# A minibinder against a Hyphomicrobiales GCN5-related N-acetyltransferase

Target sequence: MGANLISFRLASSKDANAVAAIHDAAWRSTYQGIIPHLHLERMIARRGPRWWQEQVERGANVTLLIFDGVPQGYATWGKARGTWPWEAGEIFELYVNPAFQGIGLGTRLFATVKDALKREGLKRLVVWALKDNETACAFYGGLGGSIVAATPERYGDVSLTRVAFAWGVNVKSSKA

Starting design (73 residues): NSEKAAALAAFLAMLAAVIAEIEEEDDDDDDDDEDVYVFEFGGLILPTSKSNLKNEKGREELIKKAEEALKKQ

Co-folded model of the target and the binder:
């Protein structure tokens, strides 16, 4: 009978260093070759441990994936940003350390956060991903997300397409 | 630019057709309606609600988003 190796909990400000480390590793692994390197490194540098401490102290929801007592992934979530035609929750970030990917931990983290959003009364969910992040798009599509938006965004000197996946909505599509 | 103009024209045609279909239905507002109307054109996908499609300002905002998104491509 093995010990409970996998658990989930909200971060406190004491977790800021761990979150920053996961963020840095996951962003470099994910966006190298997609986001221009200099721009990516500037984005990473803005979110050091002090920044994470401040976000948690201001009430940001950060759920940790704990493996064998050590944080190995995180997700940030809350009310959806921007203007949507419906009230939705949003997962802003969901990352698992590269060494822990591909074994279903991301799916469990997603399910944990989706349940947390439902408990806050947010039954609809949106998640943005870069279209060129094929792994993330396959992940959210495989979890039953429907694409409801695809729009450009600038990252330094390049324009990249962002796609939004949604849950809890019925999609009526018109395509030219 | 002629490609972007063609994409905008296709979007406007789709928008007009969908509005006409909605106007032919019995006009019941479904506040709990989970339906998302999604328009795909010119490499873009834009969402809106039935309420926004029935609303002049909602339609104007959607058209403006389409124009801005095409410019950014």
């Amino acid at each position: 009978m093995g010990a409970n190796l996998i658990s989930f909990r909200l971060a406190s400000s004491k977790d800021a260093n761990a979150v920053a480390a996961i963020h840095d590793a996951a962003w470099r692994s994910t966006y190298q070759g997609i986001i221009p390197h200099l721009h990516l490194e500037r984005m990473i540098a803005r979110r050091g441990p002090r920044w994470w401490q401040e976000q948690v102290e201001r009430g940001a929801n950060v759920t940790l994936l704990i493996f064998d007592g050590v944080p190995q992934g995180y997700a940030t979530w809350g009310k959806a940003r921007g203007t949507w035609p419906w009230e939705a929750g949003e997962i802003f970030e969901l990352y698992v350390n590269p060494a822990f990917q591909g074994i279903g931990l991301g799916t469990r983290l997603f399910a944990t956060v989706k349940d947390a959003l439902k408990r806050e009364g947010l039954k609809r969910l949106v998640v943005w991903a870069l279209k060129d992040n094929e792994t993330a798009c396959a992940f959210y599509g495989g979890l039953g997300g429907s694409i409801v938006a695809a729009t450009p965004e600038r990252y330094g000197d390049v324009s990249l397409t962002r796609v939004a996946f949604a849950w809890g909505v019925n999609v009526k599509s018109s395509k030219a | 630019n002629s490609e972007k103009a063609a994409a905008l024209a296709a979007f406007l045609a789709m928008l007009a057709a969908v509005i006409a279909e909605i106007e032919e239905e019995d006009d019941d507002d479904d506040d709990d309606d989970e339906d998302v109307y999604v328009f795909e054109f010119g490499g873009l996908i834009l969402p809106t609600s039935k309420s926004n499609l029935k609303n002049e300002k909602g339609r104007e905002e959607l058209i403006k988003k389409a124009e801005e998104a095409l410019k950014k491509q």

The site on the acetyltransferase was built around two stretches of strand, roughly I147–P152 and N170–K175, with the W84–P85–W86 loop and R124 nearby. The binder's first strand paired with the target backbone along N170–A176, and its second strand lay against V148–A150. All structures and effects on binding described here are computed predictions, not measurements, and may be mistaken.

Each mutant was made from, and compared with, the best design up to that point, called the reference. Mutations always refer to the binder.

## The first strand and its entry loop

V38E was predicted to diminish binding severely. In the middle of the first strand, V38 had rested against target V148 and V171 while its backbone hydrogen-bonded to K172 and S174. With glutamate, the complex could not be modelled reliably, probably because a charge is costly to bury between nonpolar side chains. The starting design remained the reference.

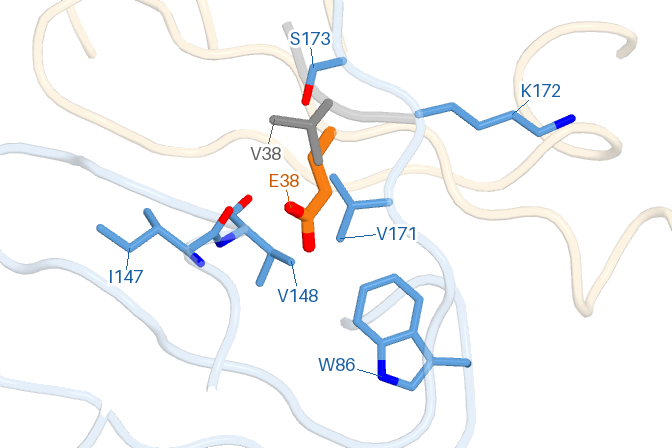
V38E laid onto the earlier pose near target V148, V171 and S173, with the old side chain gray, the new one orange and target residues blue. Throughout, dashed lines are the polar contacts of just the one model drawn; some don't hold up in repeat predictions, and the text doesn't count them.

With E34V, the modelled interaction got stronger. This loop residue, just before the first strand, kept its backbone hydrogen bond to target N170, and the valine added contact with R124. Arginine has a hydrocarbon stem, which may explain why a nonpolar neighbor suited it better than an opposite charge did. E34V was carried forward into the new reference.

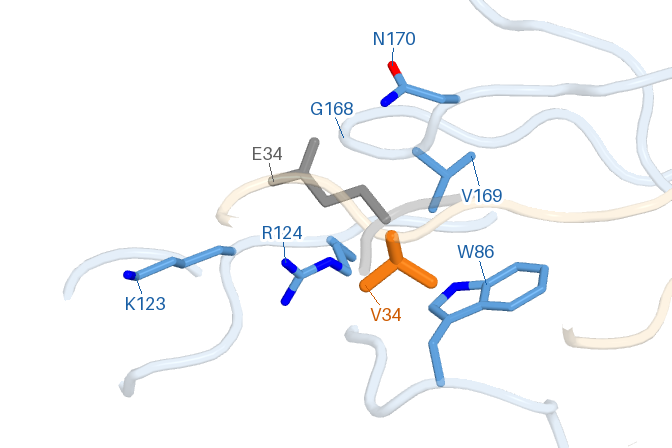
E34V beside target R124, V169 and N170.

## The second strand and the flanking loops

P47I was computed to be highly unfavorable and was dropped. In the second strand, P47 had nestled against target W84, W86 and V148, whereas the isoleucine mutant had no dependable placement on the target. Proline's compact ring sits well against aromatic faces and restrains the backbone, and a branched side chain may have disturbed either role.

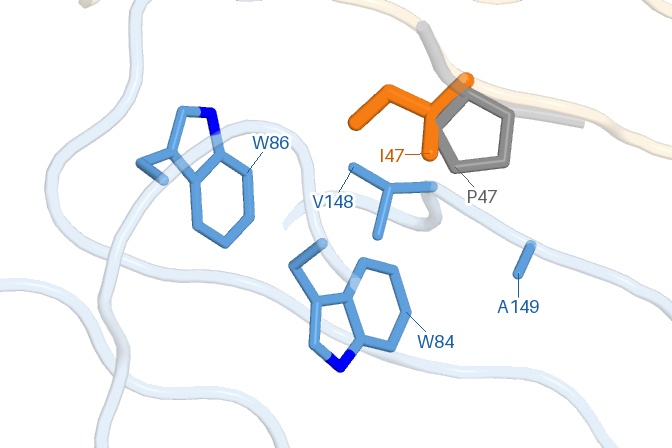
P47I among target W84, W86, V148 and A149.

L46M+S49L left predicted binding about the same. Methionine at strand position 46 only grazed target V148, much as leucine had. In the following loop, L49 made fuller contact with target P85 than serine, as did binder P47, but M14 in the first helix lost its hold on target S174–A176. These changes may have offset each other, and neither mutation was kept.

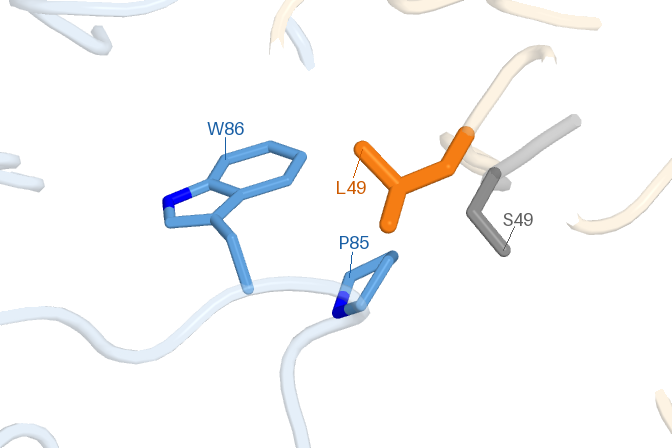
S49L next to target P85 and W86.

V34E+L44I was predicted to weaken binding sharply. The restored glutamate only brushed target K123 and R124 and lacked the backbone bond to N170. In the second strand, I44 lost even the faint contact that leucine had made with target A150–P152. The binder shifted, with M14 moving toward target K172 and S173 and D35 losing its hydrogen bond to N170. Undoing E34V probably contributed, but L44I was never tested alone. The reference stood.

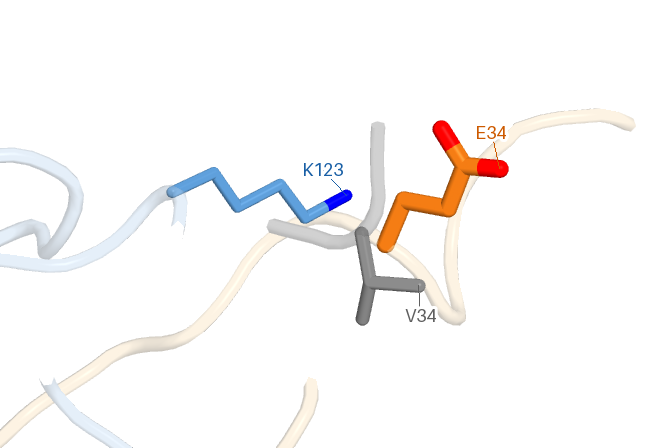
V34E near target K123, with the old binder laid onto the new pose.

For L8F+V34I, the computed effect was essentially neutral. Position 8, in the first helix, had no lasting contact with the target as either residue. I34 retained the contact with target R124 and the backbone bond to N170, and also reached W86. The pair was not adopted.

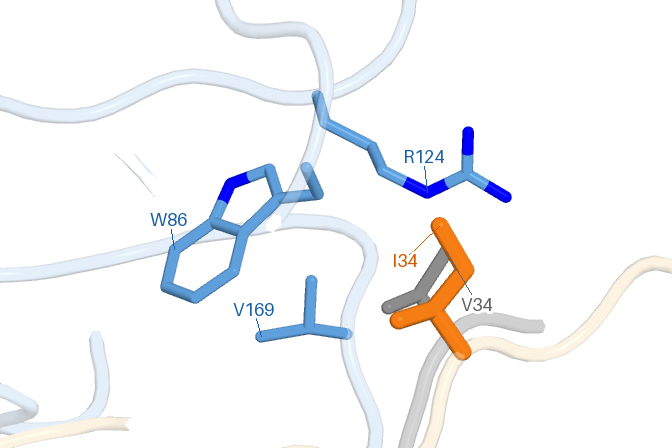
V34I with target W86, R124 and V169.

V18L+D32W was computed to be unfavorable and was discarded. Helix position 18 stayed at the fringe of target S174. In the acidic loop, the backbone of D32 had hydrogen-bonded to target R124, while tryptophan found no stable partner. Binder M14 also lost contact with target S174 and K175, and V38 with V171. New contacts from P47 to target P85 and from K65 to target T83 apparently did not compensate, though the share of each mutation was unclear.

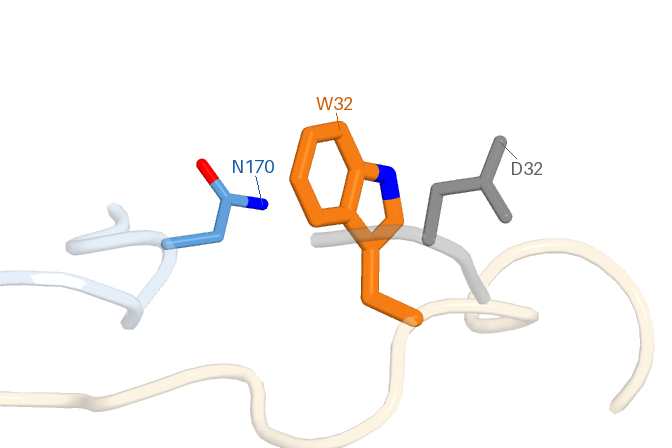
D32W near target N170, with the old binder laid onto the new pose.

V34I by itself made little difference to the modelled interaction. Isoleucine again added target W86 to the existing contacts with R124 and N170. Either branched nonpolar residue thus seemed to suit the position, with no evident reward for the extra carbon. The reference kept V34.

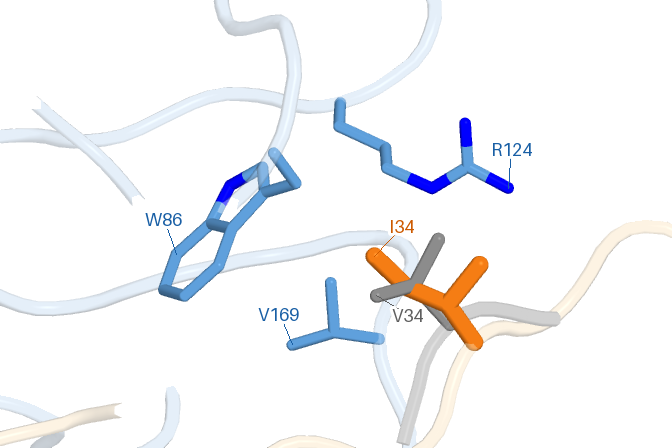
The single mutation V34I beside target W86, R124 and V169.

Predicted binding was also roughly unchanged by L44F+K72H. The larger F44 settled against target T151 and P152, which leucine had only skimmed. In the third helix, however, H72 gave up the lysine's contact with target P152 and its backbone hydrogen bond to S159. The salt bridge from binder D35 to target K172 and the backbone bond from E40 to target A176 also disappeared. A gain may have balanced the losses, and the reference was retained.

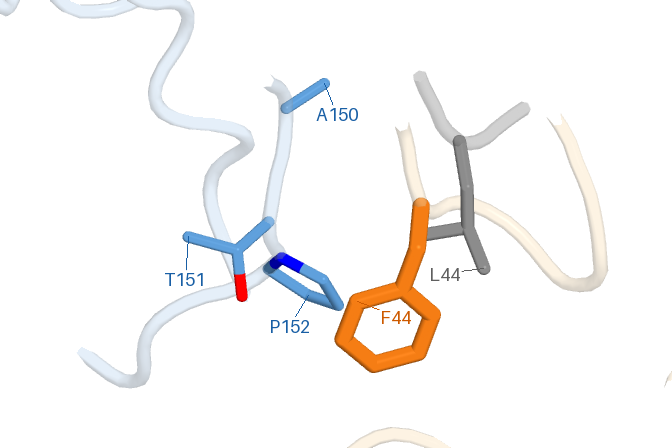
L44F against target A150, T151 and P152.

## The first strand and the helices

I19T+V38T was predicted to boost binding. Position 19, in the first helix, made no sustained target contact before or after. T38 preserved the contact with target V148 and the backbone bonds to K172 and S174, and formed a new hydrogen bond to S173. Its contact with V171 was lost, as was that of binder I45 with V148.

Threonine has valine's shape but carries a hydroxyl, which suits a spot bordered by both valine and serine. That is a plausible source of the gain, although an indirect effect of I19T could not be excluded. Both mutations entered the reference.

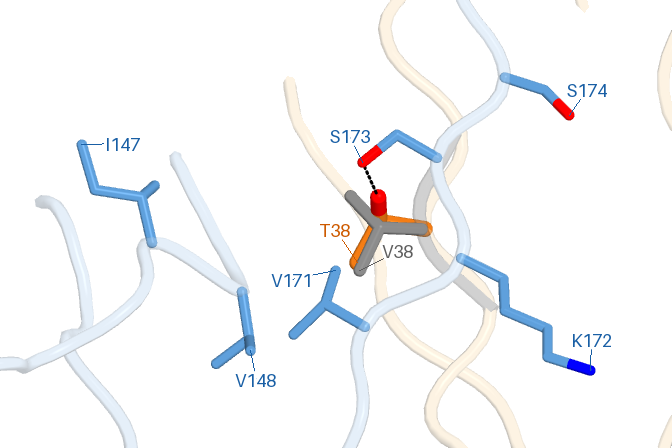
V38T among target V148, V171, K172, S173 and S174.

The modelled interaction got weaker with E24A+Y37V. Helix position 24 stayed clear of the target. In the first strand, the ring of Y37 had lain along target K172, which the shorter valine hardly reached. The salt bridge from binder D35 to that lysine was lost, despite a new one from E21 and added contact between V36 and target V171. The mutant was set aside.

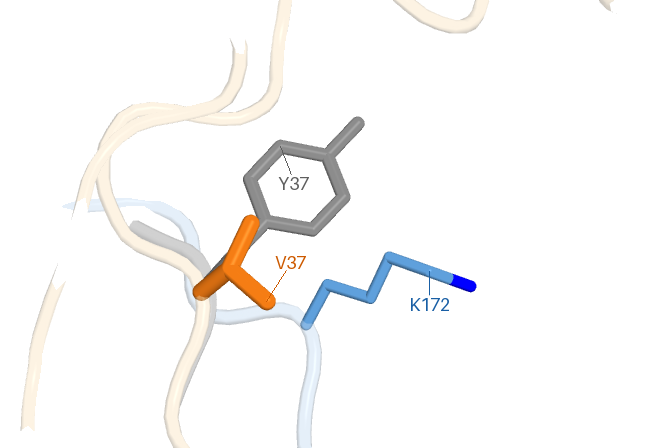
Y37V beside target K172.

K65Q had no appreciable effect on predicted binding. In the reference, this third-helix lysine made only glancing contact with target T83, and glutamine made none that persisted. There was apparently little to lose, and the mutation was not kept.

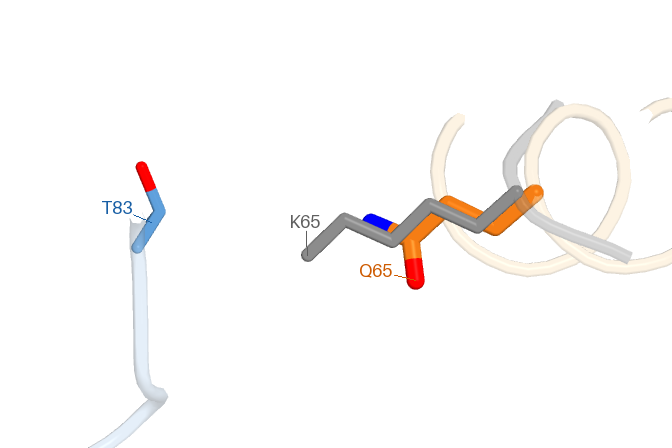
K65Q near target T83.

T38Y+N52D was computed to be strongly unfavorable. Y38 leaned on target V171, K172 and S173, but lost the contact with V148 and the hydrogen bonds that threonine had made. Further along, binder E40 lost its backbone bond to target S174 and its contact with K175. Position 52, in the second helix, remained on the margin of target P85. The ring was probably too bulky to let the strands pair, though its effect was not separated from that of N52D. The reference was unchanged.

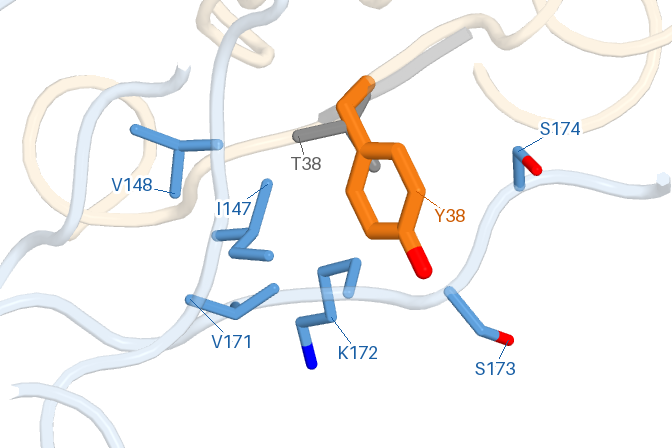
T38Y among target V148, V171, K172, S173 and S174.

V36N+K72L was predicted to weaken binding drastically, and no trustworthy complex emerged. First-strand V36 had contacted target W86 and V169 while its backbone bonded to N170 and K172, and binder K72 had engaged target P152 and S159. Those K72 contacts had been lost in L44F+K72H at little net cost, so suspicion fell mainly on V36N, without proof. Asparagine is polar and a poor strand former, a likely mismatch for this nonpolar patch. Neither mutation was retained.

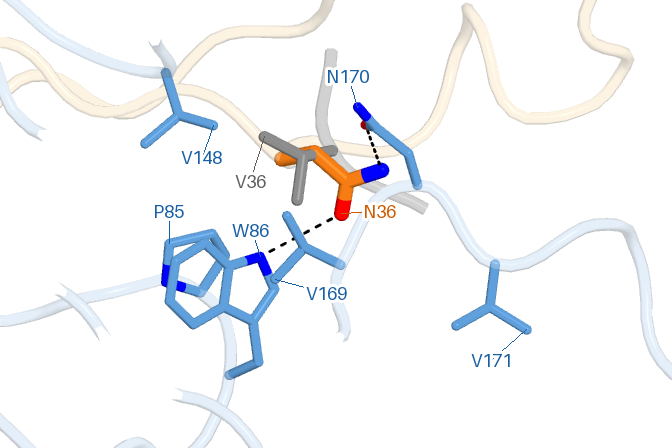
V36N near target W86, V148, V169 and N170.

With K71E, the modelled interaction stayed much as it was. Neither lysine nor glutamate at this third-helix position engaged the target consistently, which probably explains why reversing the charge mattered so little. The reference kept K71.

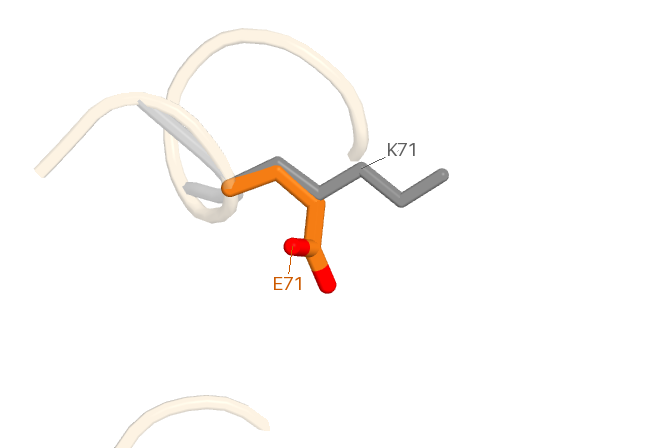
K71E, with no target residue close enough to be drawn.

Y37V alone was predicted to diminish binding, and it was not carried forward. Valine again made scant contact with target K172, and the D35 salt bridge again vanished, even as binder V36 gained contact with target V171. This mutation was therefore enough to produce a loss without E24A. The tyrosine ring may both cover the lysine's stem and hold its charged tip near D35.

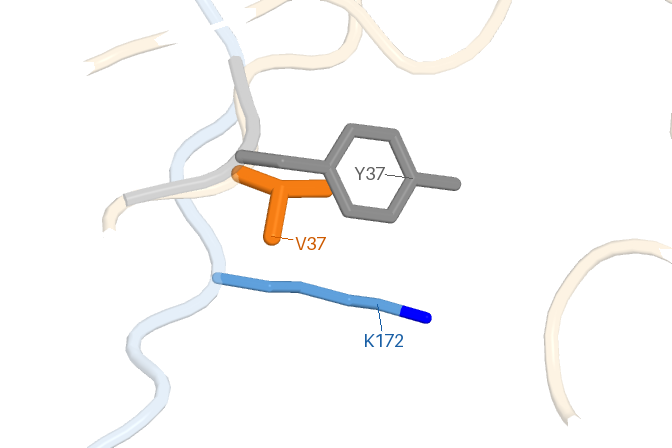
The single mutation Y37V next to target K172.

## The interface as a whole

The best design was I19T+E34V+V38T. It was predicted to bind more strongly than the starting design, and its interface was modelled with confidence.

Final design: NSEKAAALAAFLAMLAAVTAEIEEEDDDDDDDDVDVYTFEFGGLILPTSKSNLKNEKGREELIKKAEEALKKQ

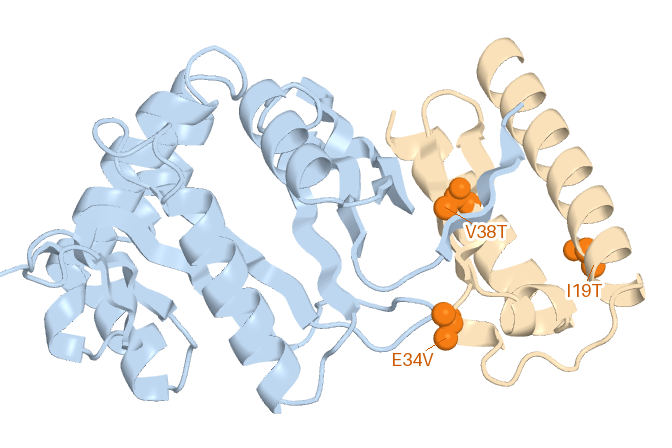
The whole final complex, with the target pale blue, the binder pale orange and the side chains that differ from the start as orange spheres.

The predictions favor a binder whose residues 34–40 pair with the target backbone from N170 to A176. Along that stretch, they favor valine or isoleucine at 34 against target R124, and a nonpolar valine at 36 against W86 and V169. Target K172 appears best served by the ring of Y37 together with the charge of D35. Position 38 suits a small branched residue, with threonine also able to hydrogen-bond to target S173. In the second strand, I45 supplies a backbone bond to target A150, and proline is favored at 47 against W84 and W86.

The models argue against a charge at 38, isoleucine at 47 and shortening Y37 to valine. Less directly, they disfavor a bulky ring at 38 and a polar residue at 36. Helix positions 8, 65 and 71 tolerated the changes tried, and extra nonpolar contact at the rim, as from L49 or F44, brought no net predicted gain in the combinations tested.